# Mutating a minibinder against a Parvularcula Hpt domain-containing protein

Target, an Hpt domain-containing protein from Parvularcula: MGQIIDDEQITMLVQGAGVEAVIPILEAYWESNDELTAALEKGISAESPTDIAATAHGLKGSSANLGAMLVADRAKEIELAAKSGDLNMVRELFQKLPKDIAETRTAFDAIIESAAA

Starting minibinder: SLQDTLKELDRIFSEKIAEVRTFGPPEDHGILFAVRALKKLKKLAQKYIAMGDAVTAARVQGVIVALKAVLEIMPKLKAELKRKRDNNNHHHHN

Here is the predicted structure of the unmutated complex.
């Protein structure tokens, strides 16, 4: 089972900048995640492996930078499946993404709640 | 100064958003994430400046400066790493 988040990045931000600065960074991440997920669905509907791979690459990078490792790992799987042309695997992996995102929100919320205490 | 940092962000937002939307492939979404974060942090800094909370404003400024630096050097860093890989295939004197 892969880790949901690597809390090193968030912990460093909380310690250095305070939770007040971390909250808007997470809001920006979720907005970007929503756009990338919508773009990914669009690429899947268009059956465009190039669009899928490029979008998944972006989701992987932004997620990894913030320590959202479950989402980053899923995005990597989607990227690799798209590059191999396996659109059935892409669809299967994409169906798991909403649960990955929900678990990640819960993990980040727990860190913010604990830091705010 | 924090005021100078906030003014410079307006120019960066316009330039980077236009660049990504006009020329950016999907892998530039990290730039869009950083721009969104900087916009929200700018609003937060302005709030704490207005409240007279200099300590919190300074902490937010530190994050703004760090993200601004990442945003400005990320394309250059990718290009530099590619050049270093290419140069390592050729031995250079000095």
């Amino acid at each position: 089972m892969g880790q949901i988040i690597d809390d090193e990045q968030i912990t460093m931000l909380v310690q250095g900048a305070g939770v007040e600065a971390v909250i808007p960074i997470l809001e920006a991440y979720w907005e970007s995640n929503d756009e990338l997920t919508a773009a990914l669905e669009k690429g899947i509907s268009a059956e465009s492996p190039t669009d899928i791979a490029a979008t998944a690459h972006g989701l992987k990078g932004s997620s990894a930078n913030l320590g959202a490792m479950l989402v980053a790992d899923r995005a990597k799987e989607i990227e690799l499946a798209a590059k191999s042309g396996d659109l059935n695997m892409v669809r299967e992996l994409f169906q798991k993404l909403p649960k990955d995102i929900a678990e990640t929100r819960t993990a980040f919320d727990a860190i913010i709640e604990s830091a705010a205490a | 100064s924090l005021q100078d940092t906030l003014k410079e962000l307006d120019r960066i937002f316009s330039e980077k958003i236009a660049e990504v939307r006009t020329f950016g492939p999907p892998e530039d979404h990290g730039i869009l994430f950083a721009v969104r974060a900087l916009k929200k942090l700018k609003k937060l800094a302005q709030k704490y400046i207005a409240m007279g909370d200099a300590v919190t404003a300074a902490r937010v400024q530190g994050v703004i400066v760090a993200l601004k630096a990442v945003l400005e050097i990320m394309p250059k860093l990718k290009a530099e790493l590619k050049r270093k890989r290419d140069n390592n295939n050729h031995h250079h004197h000095n």

However plausible they seem, the structures and binding effects described here were computed, not measured.

## 1. V63→W

Predicted affinity rose sharply with the binder mutation V63→W. On binder helix 3, valine had rested against target A17, whereas tryptophan only grazed target A21, and the binder shifted. Binder L32 now met target E35, F33 reached target S62, and R36 exchanged a hydrogen bond to target S32 for a salt bridge to E31, while binder L41 lost its packing against target A21. The benefit probably came from this repositioning more than from the tryptophan's own contact. W63 was kept.

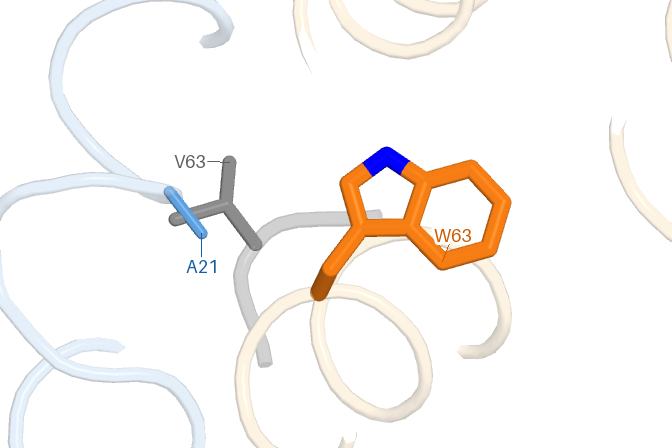
V63→W near target A21, with the old binder overlaid on the new pose, the old side chain gray, the new one orange and the target blue. In every panel, a dashed line is a polar contact in that particular model; some don't hold up in repeat predictions, and the text doesn't count them.

## 2. L44→R, R59→F and V70→W

Together, L44→R, R59→F and V70→W were predicted to be strongly deleterious and were discarded. The variant could not be placed reliably on the target. Previously, L44 and V70 had made nonpolar contacts with target A21 and I25, respectively, and R59 had formed a salt bridge with target E20. Lost charge pairing or crowding could have been responsible.

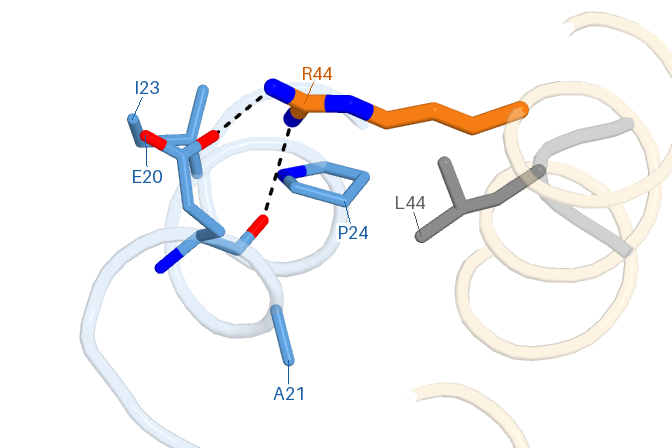
L44→R beside target E20, A21, I23 and P24.

## 3. L32→Y and G62→I

With L32→Y and G62→I, predicted binding was greatly reduced, and neither mutation was kept. No dependable bound arrangement emerged. L32 had lain against target S32 and E35, while G62 had skimmed target G16, A17 and A21. Glycine lets helices approach closely, so isoleucine may have pushed them apart, although the tyrosine could also have been at fault.

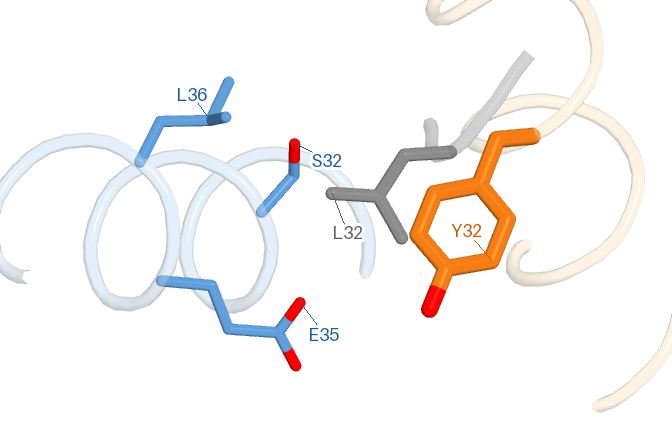
L32→Y with target S32, E35 and L36.

## 4. L32→F and V65→M

Predicted affinity fell steeply with L32→F and V65→M, so both were dropped. The binder's placement was again uncertain. V65 had sat against target G16 and A17, a surface that may suit a short side chain better than methionine. Both aromatic replacements of binder L32 had now fared poorly, but neither was tested alone.

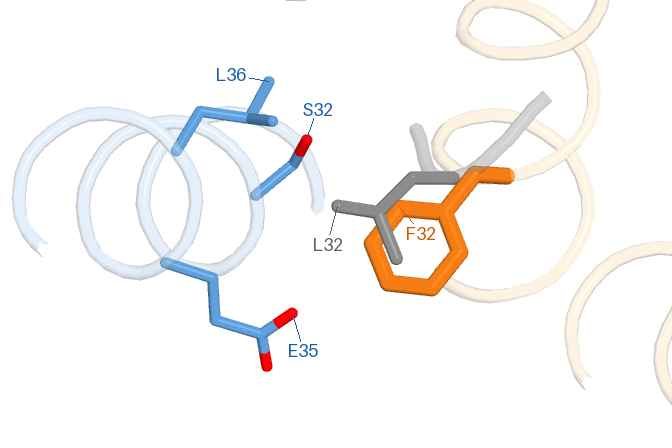
L32→F with target S32, E35 and L36.

## 5. A69→F

A69→F was predicted to be beneficial and joined W63 in the best design so far. On helix 3, alanine had scarcely reached target L13, but phenylalanine packed against target L13, I25 and L66. These aliphatic side chains form a hydrophobic patch, and the ring probably covered surface that a methyl group had left open.

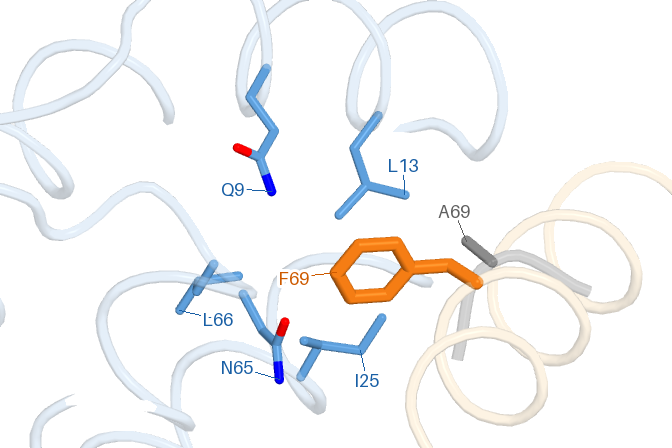
A69→F among target Q9, L13, I25, N65 and L66.

## 6. A37→L and R59→Q

Combining A37→L with R59→Q greatly reduced predicted binding, and the variant was set aside. It yielded no trustworthy complex. A37, on helix 2, had lightly touched target A28, and R59 had paired with the carboxylate of target E20. The variant added bulk at one site and removed a charge at another, and this comparison could not separate the effects.

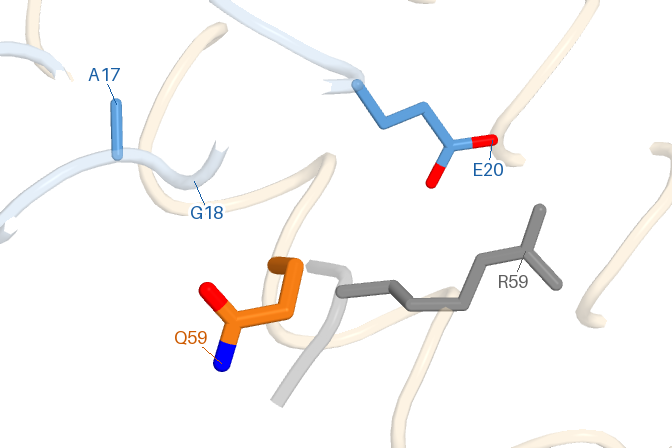
R59→Q near target A17, G18 and E20, with the variant overlaid on the earlier pose.

## 7. L32→A, L44→I and Y48→L

Predicted affinity fell with L32→A, L44→I and Y48→L, and none was retained. Binder position 32 kept its faint contact with target S32 and E35, while position 44 moved from target E20 and A21 to P24. Y48 had both packed against and hydrogen-bonded to target E20, but leucine, shorter and lacking a hydroxyl, found no stable partner. Loosening the hold on E20 was a plausible cause.

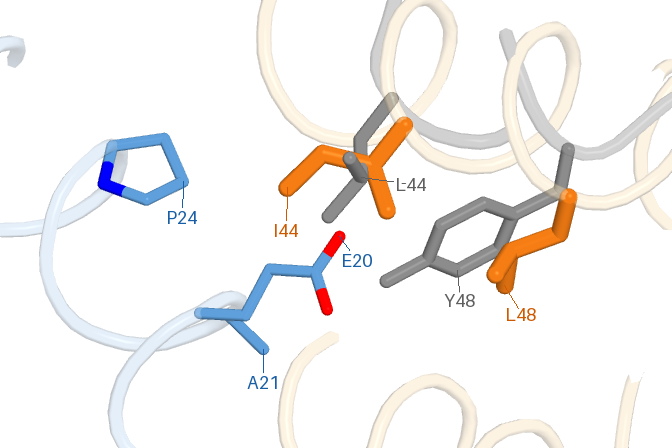
L44→I and Y48→L with target E20, A21 and P24.

## 8. A37→L, R59→Q and N87→H

The variant carrying A37→L, R59→Q and N87→H was predicted to be strongly deleterious and was rejected. Its bound position could not be established. N87 had made no lasting contact with the target, and histidine there did not rescue the pair from variant 6.

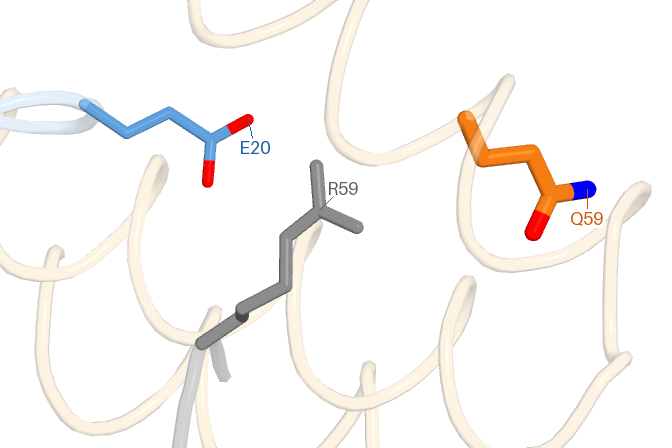
R59→Q and target E20, with the variant superimposed on the earlier pose.

## 9. A37→L

On its own, A37→L made predicted affinity fall sharply, so alanine stayed. The light contact with target A28 gave way to a binder with no reliable placement. Leucine was therefore enough to cause a large loss in this background, without R59→Q, although the contacts did not show why.

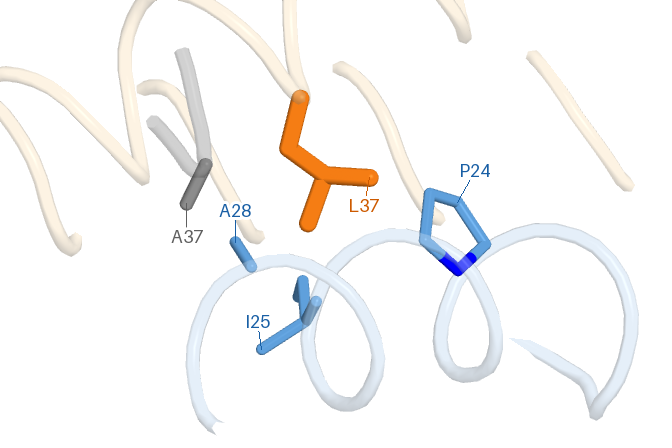
A37→L near target P24, I25 and A28, with the variant overlaid on the earlier pose.

## 10. F33→Y and A66→W

Predicted binding was much reduced by F33→Y and A66→W, and both were discarded. No convincing complex formed. F33 had nestled among target I25, A28, Y29, S62 and L66, where an added hydroxyl might have been buried without a partner. Binder A66 had lain directly against target A21, perhaps leaving no room for tryptophan. Either could explain the loss.

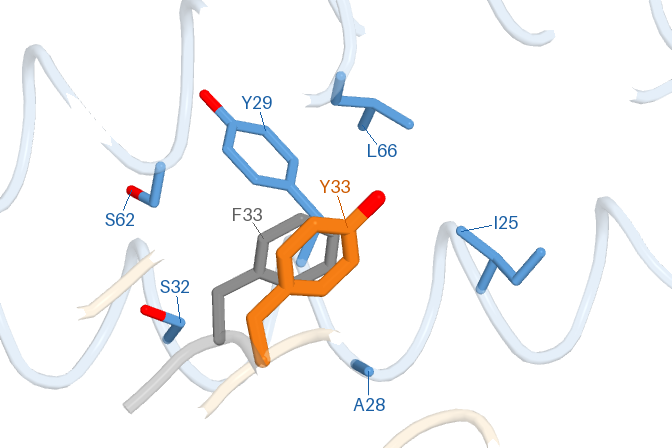
F33→Y among target I25, A28, Y29, S32, S62 and L66.

## 11. D53→A and K76→R

Predicted affinity rose with D53→A and K76→R, and both were carried forward. Loop position 53 had no persistent target contact before or after, and arginine lost the slight touch that K76 had made with target N65. Elsewhere, binder R36 traded packing against target S32 for a hydrogen bond, L41 replaced L44 against target A21, and F33 lost target I25. These rearrangements did not clearly explain the gain.

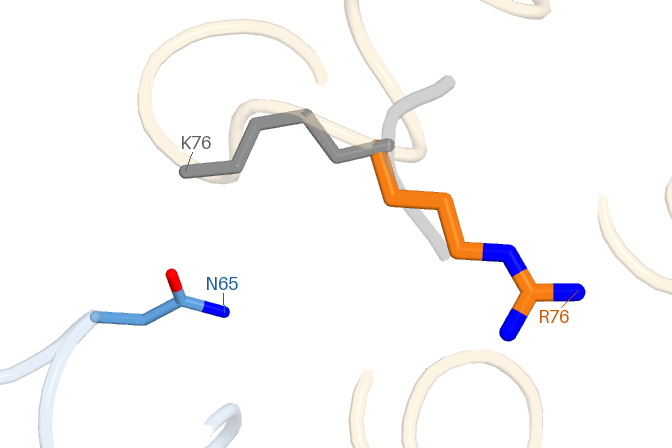
K76→R near target N65.

## 12. A37→L, R59→Q and K68→Q

Predicted binding was improved by A37→L, R59→Q and K68→Q, making this the best design so far. L37 packed against target I25 and A28, Q59 replaced the salt bridge to target E20 with a hydrogen bond, and position 68 still lacked a stable target contact. Binder K47 now formed a salt bridge with target E20, and K40 gained one with target E27. L44 took over from L41 at target A21, and R36 lost its hydrogen bond to target S32.

The same A37→L and R59→Q pair had fared very poorly in variant 6, which lacked only D53→A, K76→R and K68→Q. Its effect evidently depended on the surrounding sequence, though which difference mattered was unresolved.

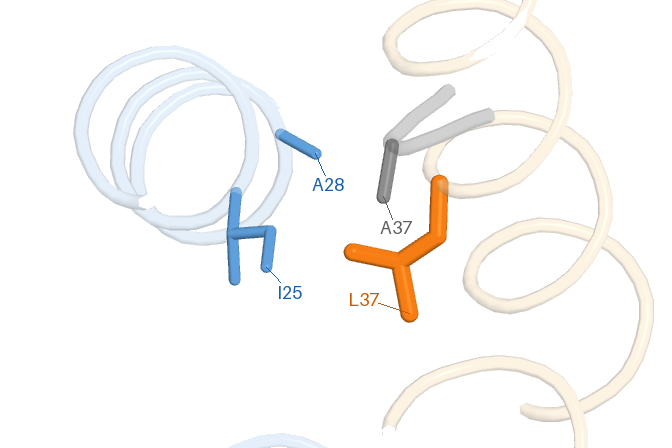
A37→L with target I25 and A28.

## 13. L41→V and E80→S

L41→V and E80→S left predicted binding essentially unchanged and were not adopted. Position 41 swapped a marginal contact with target A21 for one with I25. E80 had hydrogen-bonded to and leaned on target H57, which serine only brushed. That bond apparently contributed little, as can happen when polar groups interact about as well with water.

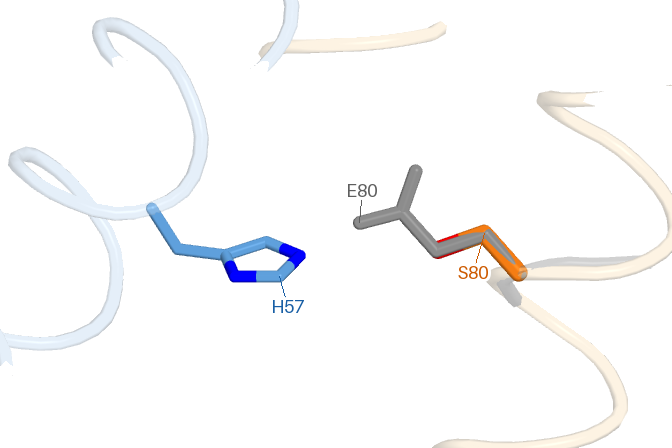
E80→S beside target H57.

## 14. A66→D

A66→D was predicted to be highly deleterious and was dropped. The variant had no dependable binding position. Alanine had sat just within reach of target A17, A21 and I25, all nonpolar. Aspartate there would probably have to shed water with no positive charge to compensate, so even a lightly touching position can be restrictive.

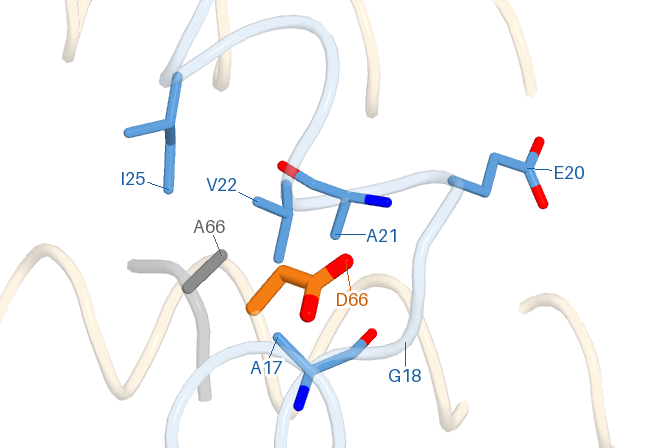
A66→D near target A17, E20, A21 and I25, with the variant overlaid on the earlier pose.

## 15. Y48→M and I73→V

Predicted affinity fell markedly with Y48→M and I73→V, and neither was kept. Valine preserved the contact with target N65, but methionine lost both the packing and the hydrogen bond to target E20. The salt bridge from binder K47 to E20 and the contact of L44 with target A21 also disappeared, although F69 gained target Q9. As in variant 7, losing Y48 was a likely cause, but it was never changed alone.

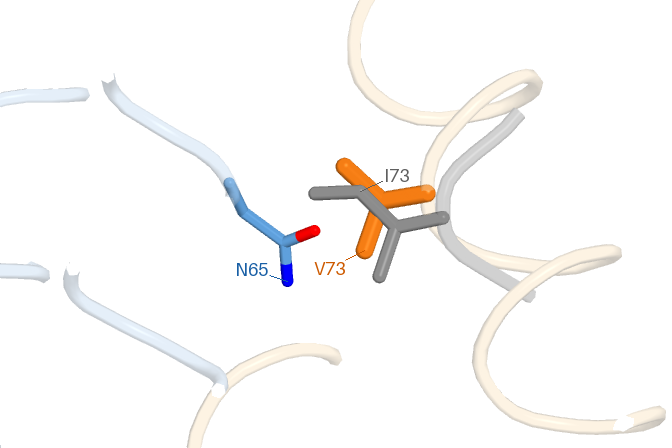
I73→V beside target N65.

## 16. R36→L, L41→A and R76→K

With R36→L, L41→A and R76→K, predicted binding was severely reduced, and the variant was rejected. Leucine at position 36 touched target A28, E31 and S32 but could not replace arginine's salt bridges to target E31 and E35. Positions 41 and 76 lost their faint contacts, L44 left target A21, and K47 lost its salt bridge to target E20. New packing by binder L32 on target E35 and L36, and by F69 on target Q9, did not compensate, suggesting that the charge pairs mattered more.

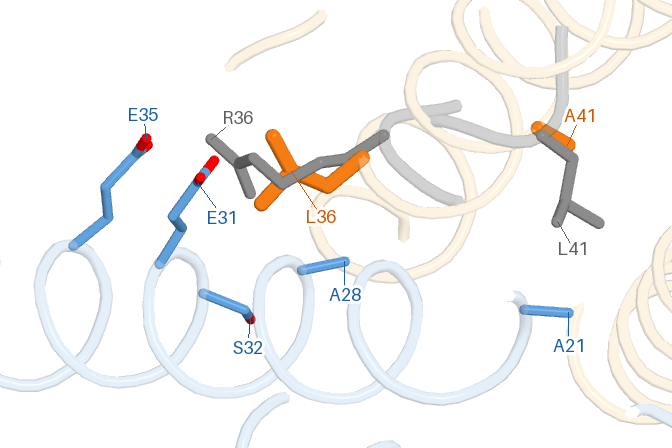
R36→L and L41→A with target A21, A28, E31, S32 and E35.

## 17. K47→I and F69→R

The pair K47→I and F69→R caused a large fall in predicted affinity and was discarded. No reliable complex was obtained. Isoleucine removed a positive partner for target E20, while arginine put a charge where phenylalanine had covered target L13, I25 and L66. Each mutation opposed the local chemistry, and either may have sufficed.

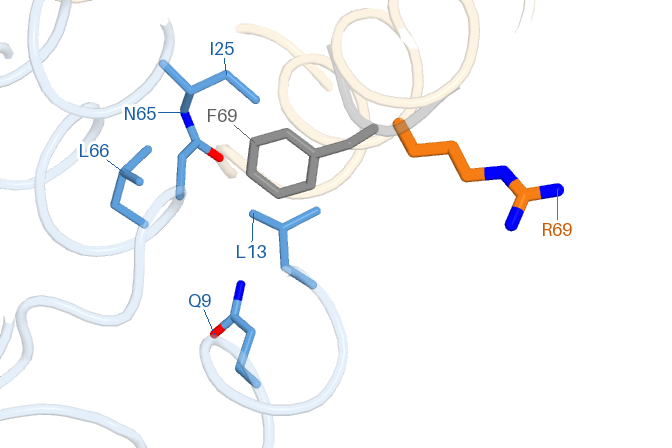
F69→R near target Q9, L13, I25, N65 and L66, with the variant superimposed on the earlier pose.

## 18. E8→K and P75→A

E8→K and P75→A were together predicted to be beneficial, and both were kept. Neither position held a stable target contact before or after, so the contacts offered no explanation. Replacing proline may have steadied helix 3, and lysine on helix 1 may have better matched the binder's overall charge to the acidic target surface.

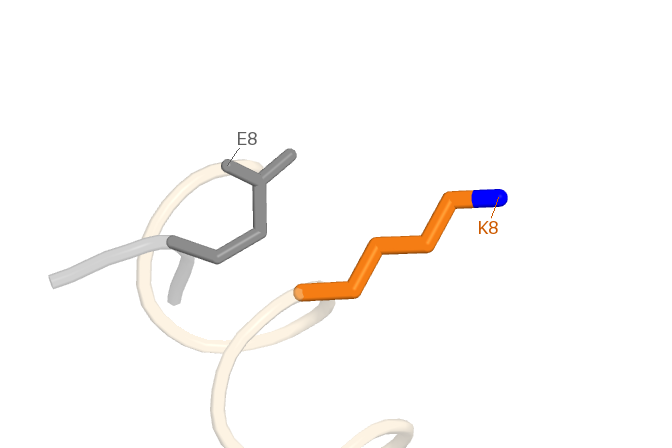
E8→K, with the old binder overlaid on the new pose and no target residue close enough to show.

## The final design and what the target wants

Variant 18 was the best overall, with predicted binding greatly improved over the start and a confidently modelled interface. It carried E8→K, A37→L, D53→A, R59→Q, V63→W, K68→Q, A69→F, P75→A and K76→R.

Final sequence: SLQDTLKKLDRIFSEKIAEVRTFGPPEDHGILFAVRLLKKLKKLAQKYIAMGAAVTAAQVQGWIVALQFVLEIMARLKAELKRKRDNNNHHHHN

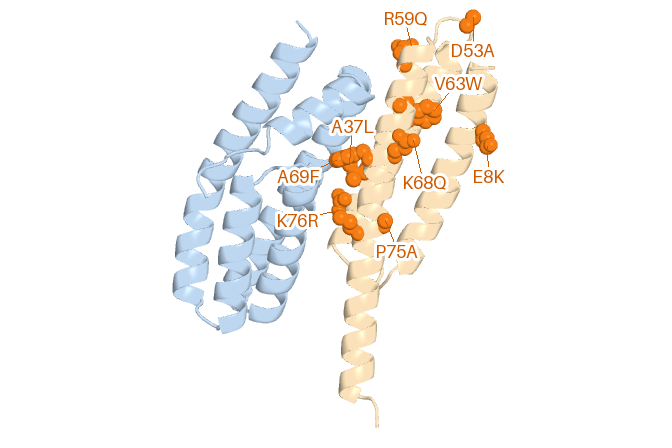
The final complex, with the target pale blue, the binder pale orange and side chains that differ from the start as orange spheres.

The predictions favored a hydrophobic center built from binder helices 2 and 3. F33 lay against target A28, Y29, S32, S62 and L66, F69 covered target L13, I25 and L66, and V65 met target G16 and A17. L37 added packing on target I25 and A28, but was tolerated only in the later sequence background. W63 seemed to help by changing how the binder sat.

Around that center, the predictions favored positive charges and hydrogen-bond donors facing the target's glutamates: binder R36 for E31 and E35, binder K40 for E27 and E31, and binder K47, Y48 and Q59 for E20. The hydrogen bond from E80 to target H57 appeared dispensable.

The clearest thing to avoid was a negative charge at binder position 66. Variants with bulky residues at 62 or 66, aromatics at 32, tyrosine at 33, a charge at 69, or nonpolar replacements for R36, K47 or Y48 also had reduced predicted binding, though each carried other mutations. Positions with little or no target contact also deserved attention, since changing them twice raised predicted affinity.